Reading a Nanobody Interface on the Copper Chaperone CopZ, Step by Step

The target is CopZ, a copper chaperone from an unclassified Sarcina, and the sequence used here may be one domain of the protein. Proteins of this family carry copper ions inside the cell. The binder is a nanobody, a single antibody domain that usually meets its target through three loops, CDR1, CDR2 and CDR3. All structures and binding outcomes below are computed, not measured, so whether any of these designs really binds is unknown.

Target sequence, CopZ: MYKVLLKIDGMSCSMCEAHMNDTIRSRYSVNKLKSSFKKGTTEFLVQEAPSEEDLRALIDPTGYRLISCSVEKEGNEEKPRASLFGFLKR
Starting binder sequence, nanobody: EVQLVESGGGLVQAGGSLGLSCSASGLTFSRWENGWYRQAPGKQREFVARISSNGSINYADTVKGRFTISRDNAKNTVYLQMNSLKPEDTAVYYCSSFGAGRGYYWGQGTLVTVSS

Predicted structure:
């Protein structure tokens, strides 16, 4: 599973959140889909990592603006703690 | 106040065709996203087709090549032409309209029944 976090500009109310969720579901089969106009984010879990280009093609026509896309593996990352942490804060 | 009204639903035999329309009052479609969704009894509402605000058109994979969405901005009406209908297309069809910063609106739905 991949966790996707989108930073979105242009959501201004709860109806925008519902519309963004419907837009995501129209293209991807997702879990834990959540959009927040107050945070300007959309996040969800998906089996296959989406490309940023596919996400922009889906979102740009809506009139929202995709600011950034972050994709991380969920639950499969075995972490040796990074011992290099001189810049971990901030 | 915004209202969306679907029409054109009915009973049709498999392999047949049916055209749906959705007329709006209280808004002008030319800068809005217009979509069609459907819901079969006991199932979740699913995406069918969309014209985005910039004119881009998308379809669900299950309807590509059989369904066509179009829009007439002068009549404030969006259409869904459904060809090669299958029993699996039986559902209540809803039109939607979305304008960023304006609202997200739905019609009451029109029933399409495809008999085998």
């Amino acid at each position: 599973m991949y966790k996707v976090l989108l930073k979105i500009d242009g959501m201004s109310c709860s109806m925008c959140e519902a519309h963004m969720n419907d837009t995501i579901r129209s293209r991807y089969s997702v879990n834990k889909l959540k959009s927040s106009f107050k945070k300007g984010t959309t996040e969800f879990l998906v089996q296959e990592a989406p490309s940023e280009e596919d996400l922009r093609a889906l979102i740009d026509p809506t009139g929202y603006r995709l600011i950034s896309c972050s994709v991380e593996k969920e639950g499969n990352e075995e972490k040796p703690r990074a011992s290099l942490f001189g810049f971990l804060k901030r | 106040e915004v209202q969306l009204v679907e029409s054109g639903g009915g009973l049709v035999q498999a392999g047949g065709s049916l055209g749906l329309s959705c007329s709006a009052s209280g808004l002008t479609f030319s800068r809005w996203e217009n979509g069609w969704y459907r819901q079969a009894p006991g199932k979740q509402r699913e995406f069918v087709a969309r014209i985005s605000s910039n004119g881009s058109i998308n379809y669900a994979d299950t309807v590509k090549g059989r369904f066509t969405i179009s829009r007439d901005n002068a009549k404030n009406t969006v259409y869904l032409q459904m060809n090669s209908l299958k029993p699996e297309d039986t559902a209540v069809y809803y039109c939607s309209s979305f304008g960023a910063g304006r609202g997200y609106y739905w019609g009451q739905g029109t029933l399409v029944t495809v008999s085998s």

Residues are numbered sequentially along each chain. In the starting model, the binder sits on a site formed mostly by helical residues of the target: M15, C16, A18, H19, D22, S26 and P61, with Y64 in a nearby loop. Binder CDR3 supplies F98, which packs against C16, H19 and Y64, and Y104, which packs against M15, A18, H19 and D22 and also hydrogen-bonds to D22. From CDR1, E33 hydrogen-bonds to H19. From the framework, R45 forms a salt bridge with D22 and F47 packs on S26. In CDR2, R50 hydrogen-bonds to S26, while S52, S53 and N54 gather around P61.

Each step makes one or two replacements in the parent sequence, meaning the best design so far. A replacement joins the parent sequence only if the new design ranks better. Try to answer each question before reading the result.

Step 1. What happens when a polar CDR2 side chain becomes a large aromatic one? The replacement is N58F. In the parent sequence, binder N58 has no steady contact with the target, although P61 of the target lies close by.
Result: N58F is a better predicted binder, and it is carried into the parent sequence. F58 now packs on target P61. A likely reason is that a broad, nonpolar ring suits a proline surface better than a small polar amide does.

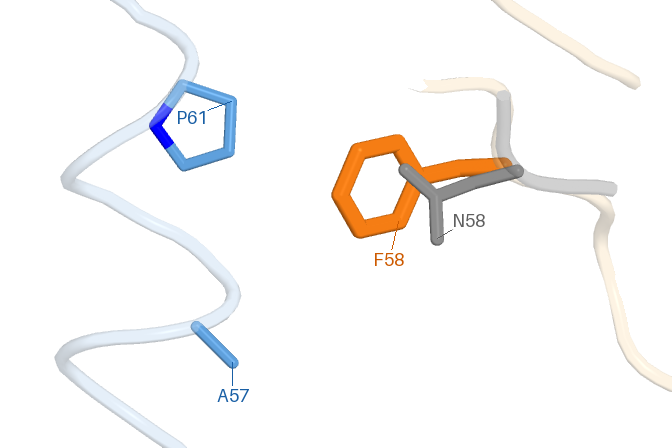
Close-up of N58F near target residues A57 and P61, with the old side chain in gray, the new one in orange and the target's residues in blue. Only one of the repeated predictions is pictured each time, with dashes for its possible hydrogen bonds; the discussion ignores those that don't recur across predictions.

Step 2. Can a nonpolar side chain stand in for a charged one in CDR2? The replacement is R50L. Binder R50 hydrogen-bonds to target S26.
Result: Predicted affinity decreases sharply, and the parent sequence keeps R50. The model no longer places the binder dependably, so no new contacts can be read for L50. Leucine has no polar group in its side chain and cannot replace the hydrogen bond to S26, which probably contributes to the loss.

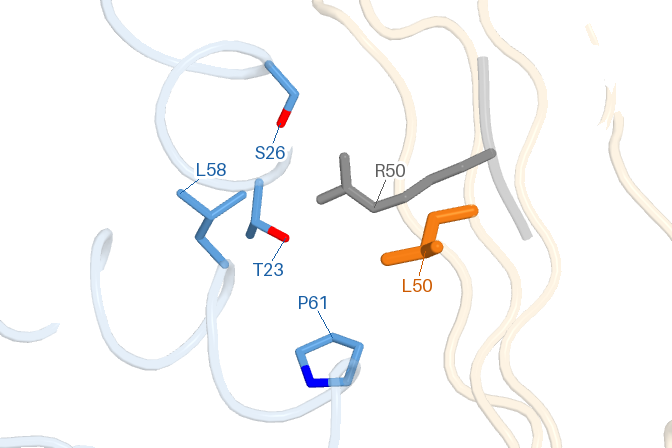
Close-up of R50L with target residues T23, S26, L58 and P61.

Step 3. Does an aromatic ring also suit position 52? The replacement is S52F. Binder S52, in CDR2, packs on target P61.
Result: S52F is predicted to weaken binding, and S52 stays. This happens even though contacts are added: F52 reaches both P61 and T62, R50 gains a hydrogen bond and packing with T23, and F58 packs on L58. The contacts do not explain the outcome. The step is a useful warning that a longer contact list need not mean a better predicted binder.

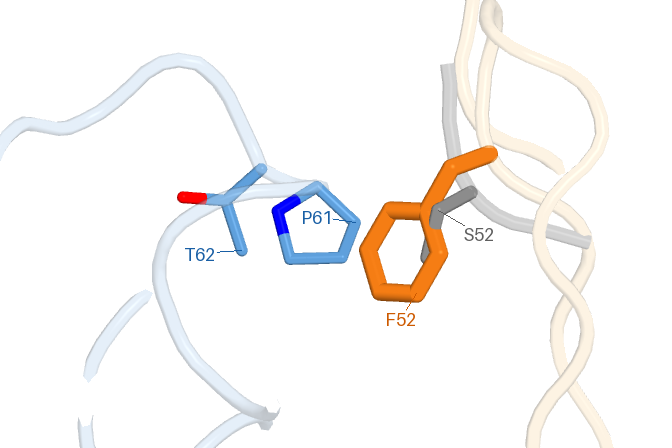
Close-up of S52F with target residues P61 and T62.

Step 4. What does a greasy, branched side chain do at position 56? The replacement is S56I. Binder S56, in CDR2, already packs on target P61.
Result: Predicted affinity is essentially unchanged, so the parent sequence stays as it was. I56 still packs on P61, and F58 gains packing on L58, but N54 loses its packing on P61. One contact gained and one lost may roughly cancel, though that is only an inference.

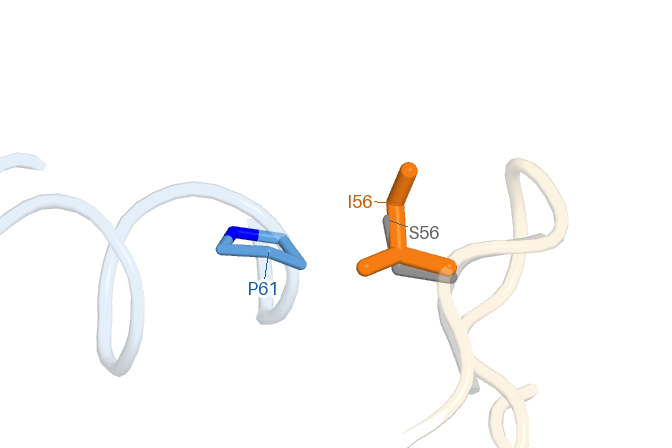
Close-up of S56I with target residue P61.

Step 5. Would a bulky aromatic residue at position 54 hold P61 more firmly than asparagine does? The replacement is N54Y. Binder N54, in CDR2, packs on target P61.
Result: The predicted effect is negative, and N54 stays. Despite its larger size, Y54 makes only marginal contact with P61. The bulkier side chain is perhaps not well accommodated here, so its extra surface goes largely unused.

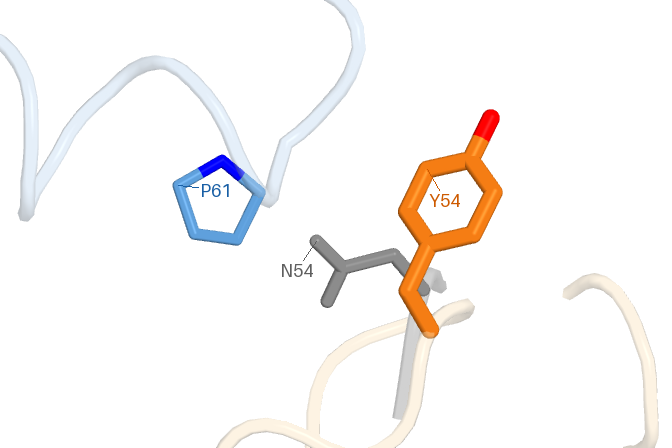
Close-up of N54Y with target residue P61.

Step 6. How much do two CDR2 neighbors on the same proline matter? The replacements are N54S and F58N, made together. Binder N54 and F58 both pack on target P61, and F58N restores the residue found in the starting sequence.
Result: The pair makes a poorer predicted binder, and the parent sequence keeps N54 and F58. Neither S54 nor N58 holds a steady contact with the target. Losing both contacts with P61 fits the decline. The pair cannot say how much each replacement contributes, though step 1 showed separately that phenylalanine is favored over asparagine at position 58.

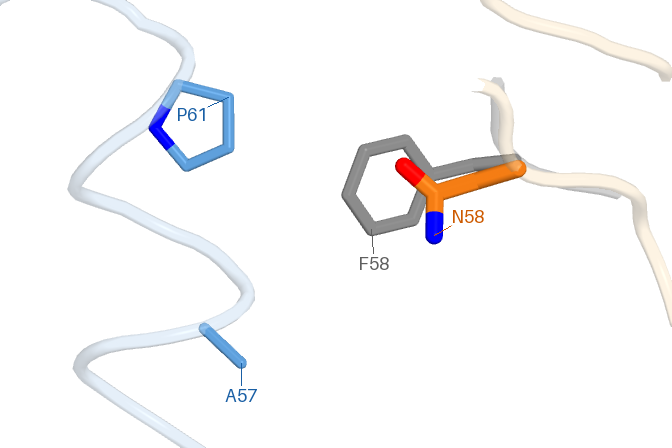
Close-up of F58N with target residues A57 and P61.

Step 7. Can flexible, nonpolar side chains serve at two separate places in the interface? The replacements are S52L in CDR2 and Y104M in CDR3. Binder S52 packs on target P61. Binder Y104 packs on M15, A18, H19 and D22 and hydrogen-bonds to D22.
Result: The double replacement is predicted to destabilize the complex strongly, and neither change is kept. The model offers no reliable placement, so the new contacts are unknown. Methionine cannot supply the hydrogen bond that Y104 makes to D22, which may matter, but the two changes came together and the blame cannot be divided between them.

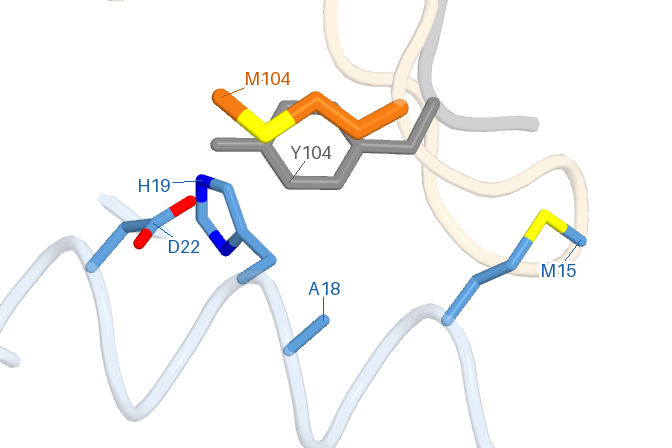
Close-up of Y104M, laid onto the earlier design's pose, with target residues M15, A18, H19 and D22.

Step 8. What if position 52 receives a ring with a hydroxyl group while its neighbor is trimmed? The replacements are S52Y and N54A. In the parent sequence, binder S52 and N54 both pack on target P61.
Result: Predicted affinity increases, and both replacements enter the parent sequence. Y52 packs on P61 and T62 and hydrogen-bonds to the backbone of L58. A54 has no steady contact with the target. F58 leaves P61 and packs on S26 and R27 instead. Tyrosine can pack and hydrogen-bond at once, which likely helps, but this step does not separate its effect from that of N54A.

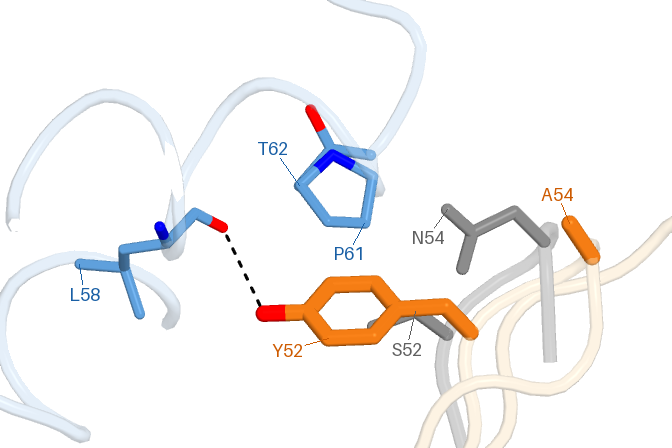
Close-up of S52Y and N54A with target residues L58, P61 and T62.

Step 9. Can a positive charge replace the ring at position 52 while CDR3 gains a ring of its own? The replacements are Y52R and G103F. Binder Y52 packs on target P61 and T62 and hydrogen-bonds to the backbone of L58. Binder G103 makes only slight contact with M15.
Result: The pair is a much poorer predicted binder, and the parent sequence keeps Y52 and G103. No trustworthy arrangement of the complex emerges, so the contacts of R52 and F103 cannot be described. Loss of the tyrosine's contacts is a plausible factor, but this step alone cannot assign the damage to either replacement.

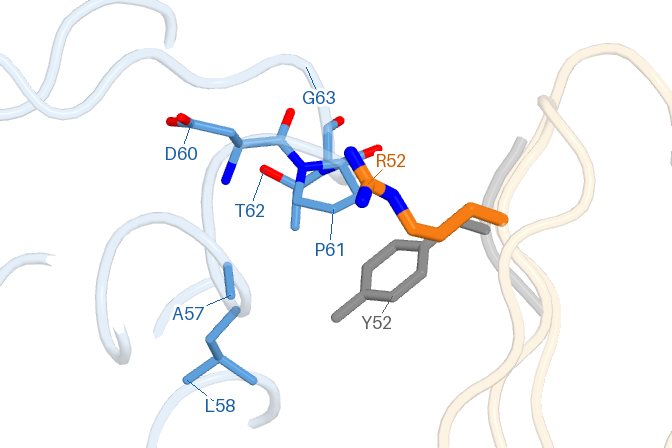
Close-up of Y52R, laid onto the earlier design's pose, with target residues A57, L58, D60, P61, T62 and G63.

Step 10. Is there use for a larger nonpolar side chain at position 100? The replacement is A100I. Binder A100, in CDR3, has no steady contact with the target.
Result: A100I is predicted to strengthen binding, and it joins the parent sequence. I100 packs on target G63 and Y64. Isoleucine is larger than alanine and equally nonpolar, so it probably adds contact surface that alanine is too small to provide.

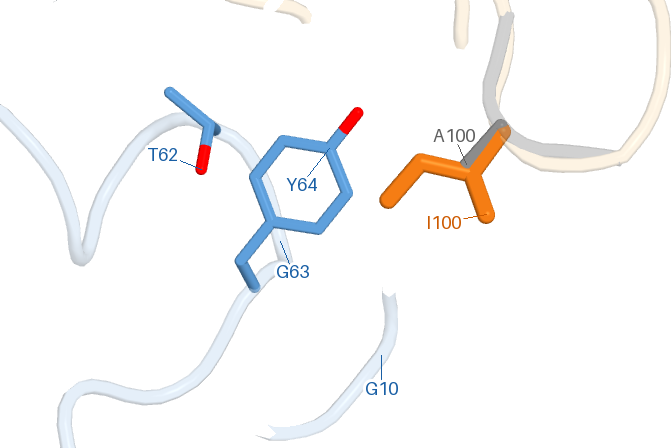
Close-up of A100I with target residues G10, T62, G63 and Y64.

Step 11. Is nonpolar bulk alone enough at position 52? The replacement is Y52L. Binder Y52 packs on target P61 and T62 and hydrogen-bonds to the backbone of L58.
Result: The predicted effect is strongly negative, and Y52 stays. L52 still packs on P61 and T62, but the hydrogen bond is gone, and F58 loses its packing on S26, R27 and L58. Leucine has no hydroxyl group to replace that of tyrosine, so the missing hydrogen bond is a likely part of the cost.

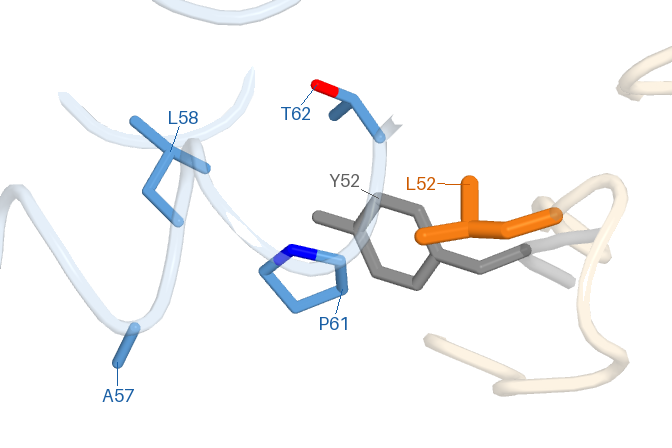
Close-up of Y52L with target residues A57, L58, P61 and T62.

Step 12. Does S56I behave the same way now that the parent sequence has changed around it? The replacement is the one from step 4, but binder S56 now makes only slight contact with target P61.
Result: This time S56I is a far poorer predicted binder, and S56 stays. I56 does pack on P61, yet F58 loses its packing on S26. That lost contact may contribute, but it hardly seems enough to account for so large a drop. The same replacement can evidently carry a different predicted cost in a different setting.

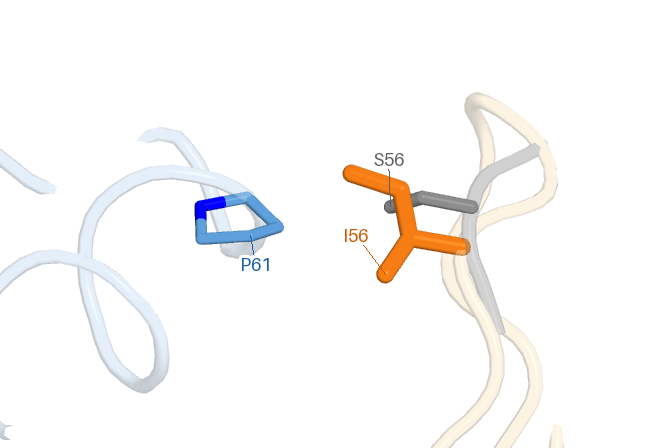
Close-up of S56I with target residue P61.

Step 13. What if position 52 returns to the small polar residue it had at the start? The replacement is Y52S, with A54 left in place. Binder Y52 packs on target P61 and T62 and hydrogen-bonds to the backbone of L58.
Result: Y52S is predicted to weaken binding, and Y52 stays. S52 packs on P61 only. F58 swings back to P61 and gives up S26, R27 and L58. Serine does have a hydroxyl group, but it is much smaller than tyrosine, which probably explains its shorter reach.

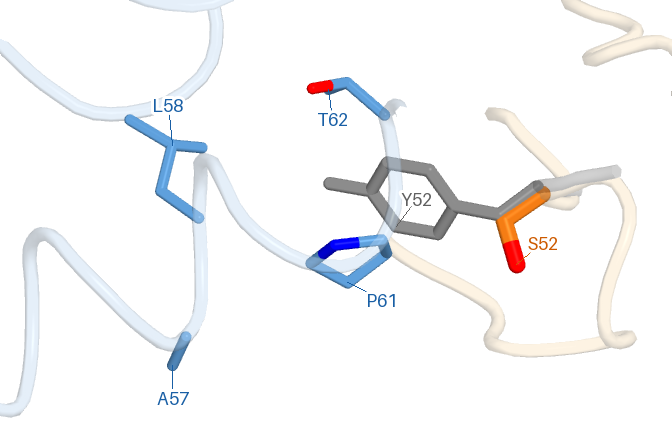
Close-up of Y52S with target residues A57, L58, P61 and T62.

Step 14. How does arginine at position 52 fare without a second change? The replacement is Y52R alone. The binder residue being replaced is the same Y52, in contact with target L58, P61 and T62.
Result: Predicted affinity falls steeply, and Y52 stays. The model again fails to settle on a dependable complex. Y52R is therefore damaging by itself in the predictions, which leaves the separate effect of G103F in step 9 unknown. P61 and T62 carry no charge for arginine to pair with, a possible reason for the poor fit.

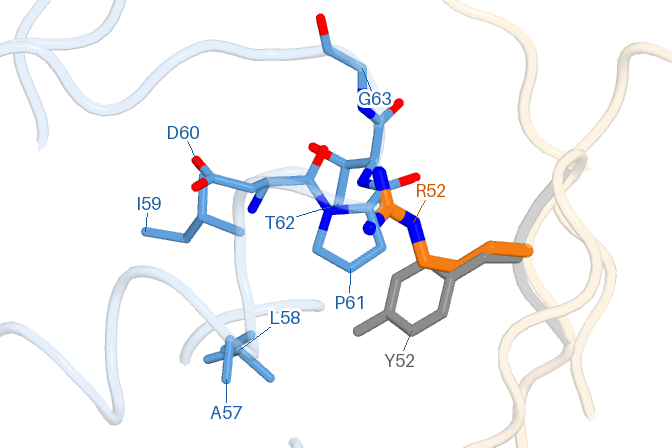
Close-up of Y52R, laid onto the earlier design's pose, with target residues A57, L58, I59, D60, P61, T62 and G63.

Step 15. Can an acidic side chain take over at position 104? The replacement is Y104E. Binder Y104, in CDR3, packs on target M15, A18, H19 and D22 and hydrogen-bonds to D22.
Result: Y104E is predicted to destabilize the complex severely, and Y104 stays. No reliable pose remains from which to read the contacts of E104. Glutamate gives up the aromatic ring and would bring a negative charge toward D22, which is also acidic, so repulsion is a reasonable suspect.

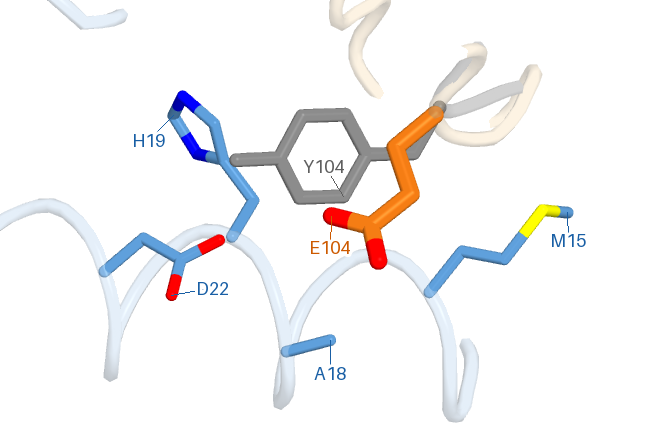
Close-up of Y104E, laid onto the earlier design's pose, with target residues M15, A18, H19 and D22.

Step 16. What remains if the side chain at position 50 is removed altogether? The replacement is R50G. Binder R50, in CDR2, hydrogen-bonds to target S26.
Result: R50G is a much poorer predicted binder, and R50 stays. The binder's placement becomes unreliable in the model. Glycine has no side chain with which to reach S26, so loss of that hydrogen bond probably plays a part, as it may have for leucine in step 2.

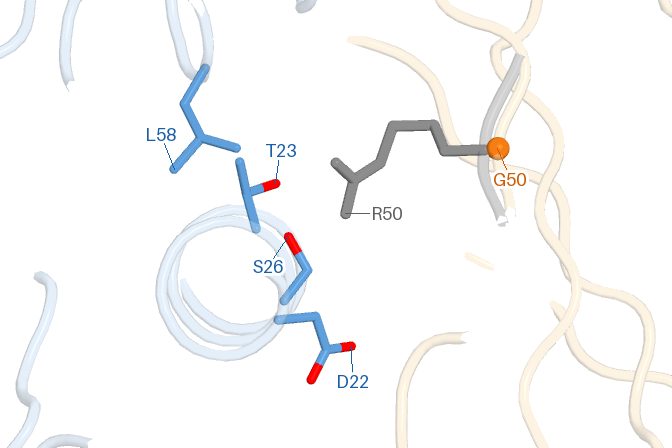
Close-up of R50G, laid onto the earlier design's pose, with target residues D22, T23, S26 and L58.

The best design overall is the parent sequence as it stood after step 10. It carries S52Y, N54A, N58F and A100I, and it is a far better predicted binder than the starting sequence.

Final binder sequence, nanobody: EVQLVESGGGLVQAGGSLGLSCSASGLTFSRWENGWYRQAPGKQREFVARIYSAGSIFYADTVKGRFTISRDNAKNTVYLQMNSLKPEDTAVYYCSSFGIGRGYYWGQGTLVTVSS

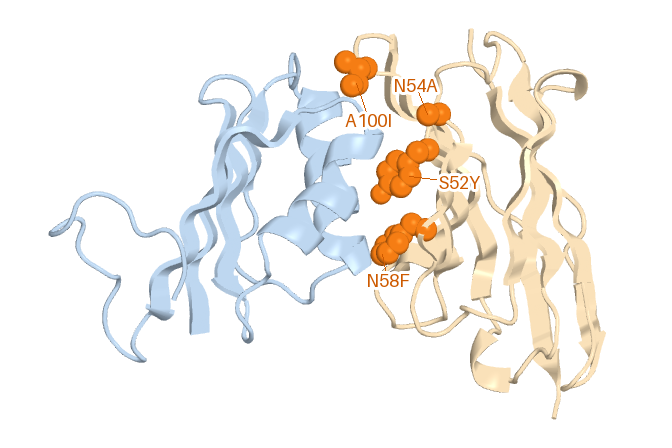
The whole final complex, with the target in pale blue, the binder in pale orange and the side chains that differ from the start shown as orange spheres.

What does this target want from a binder? The predictions favor a mix of aromatic packing and a few well-placed polar contacts. At position 50 they favor arginine, which hydrogen-bonds to S26; leucine and glycine both fail badly. At position 52, in the final setting, they favor tyrosine, which combines packing on P61 and T62 with a hydrogen bond to the backbone of L58. Serine, leucine and arginine all do worse there, and in the earlier setting phenylalanine, a ring without the hydroxyl group, also lost ground.

Position 58 favors phenylalanine, which packs on S26, R27 and L58 in the final model. Position 100 favors isoleucine over alanine, for contact with G63 and Y64. Position 104 favors tyrosine beside M15, A18, H19 and D22. Glutamate is strongly disfavored there, while methionine was tried only alongside another change. E33, R45, F47 and F98 also make contacts in the final model, but they were never varied, so their importance is untested.

The predictions advise against a bulky tyrosine at position 54. Alanine is acceptable there beside Y52, though its own contribution is unresolved. Isoleucine at position 56 brought no gain in one setting and a large loss in another, so serine is the safer choice. The broader lesson is to judge a replacement by what it does to its neighbors as well as by the contacts it makes itself, and to test it again when the surrounding sequence changes.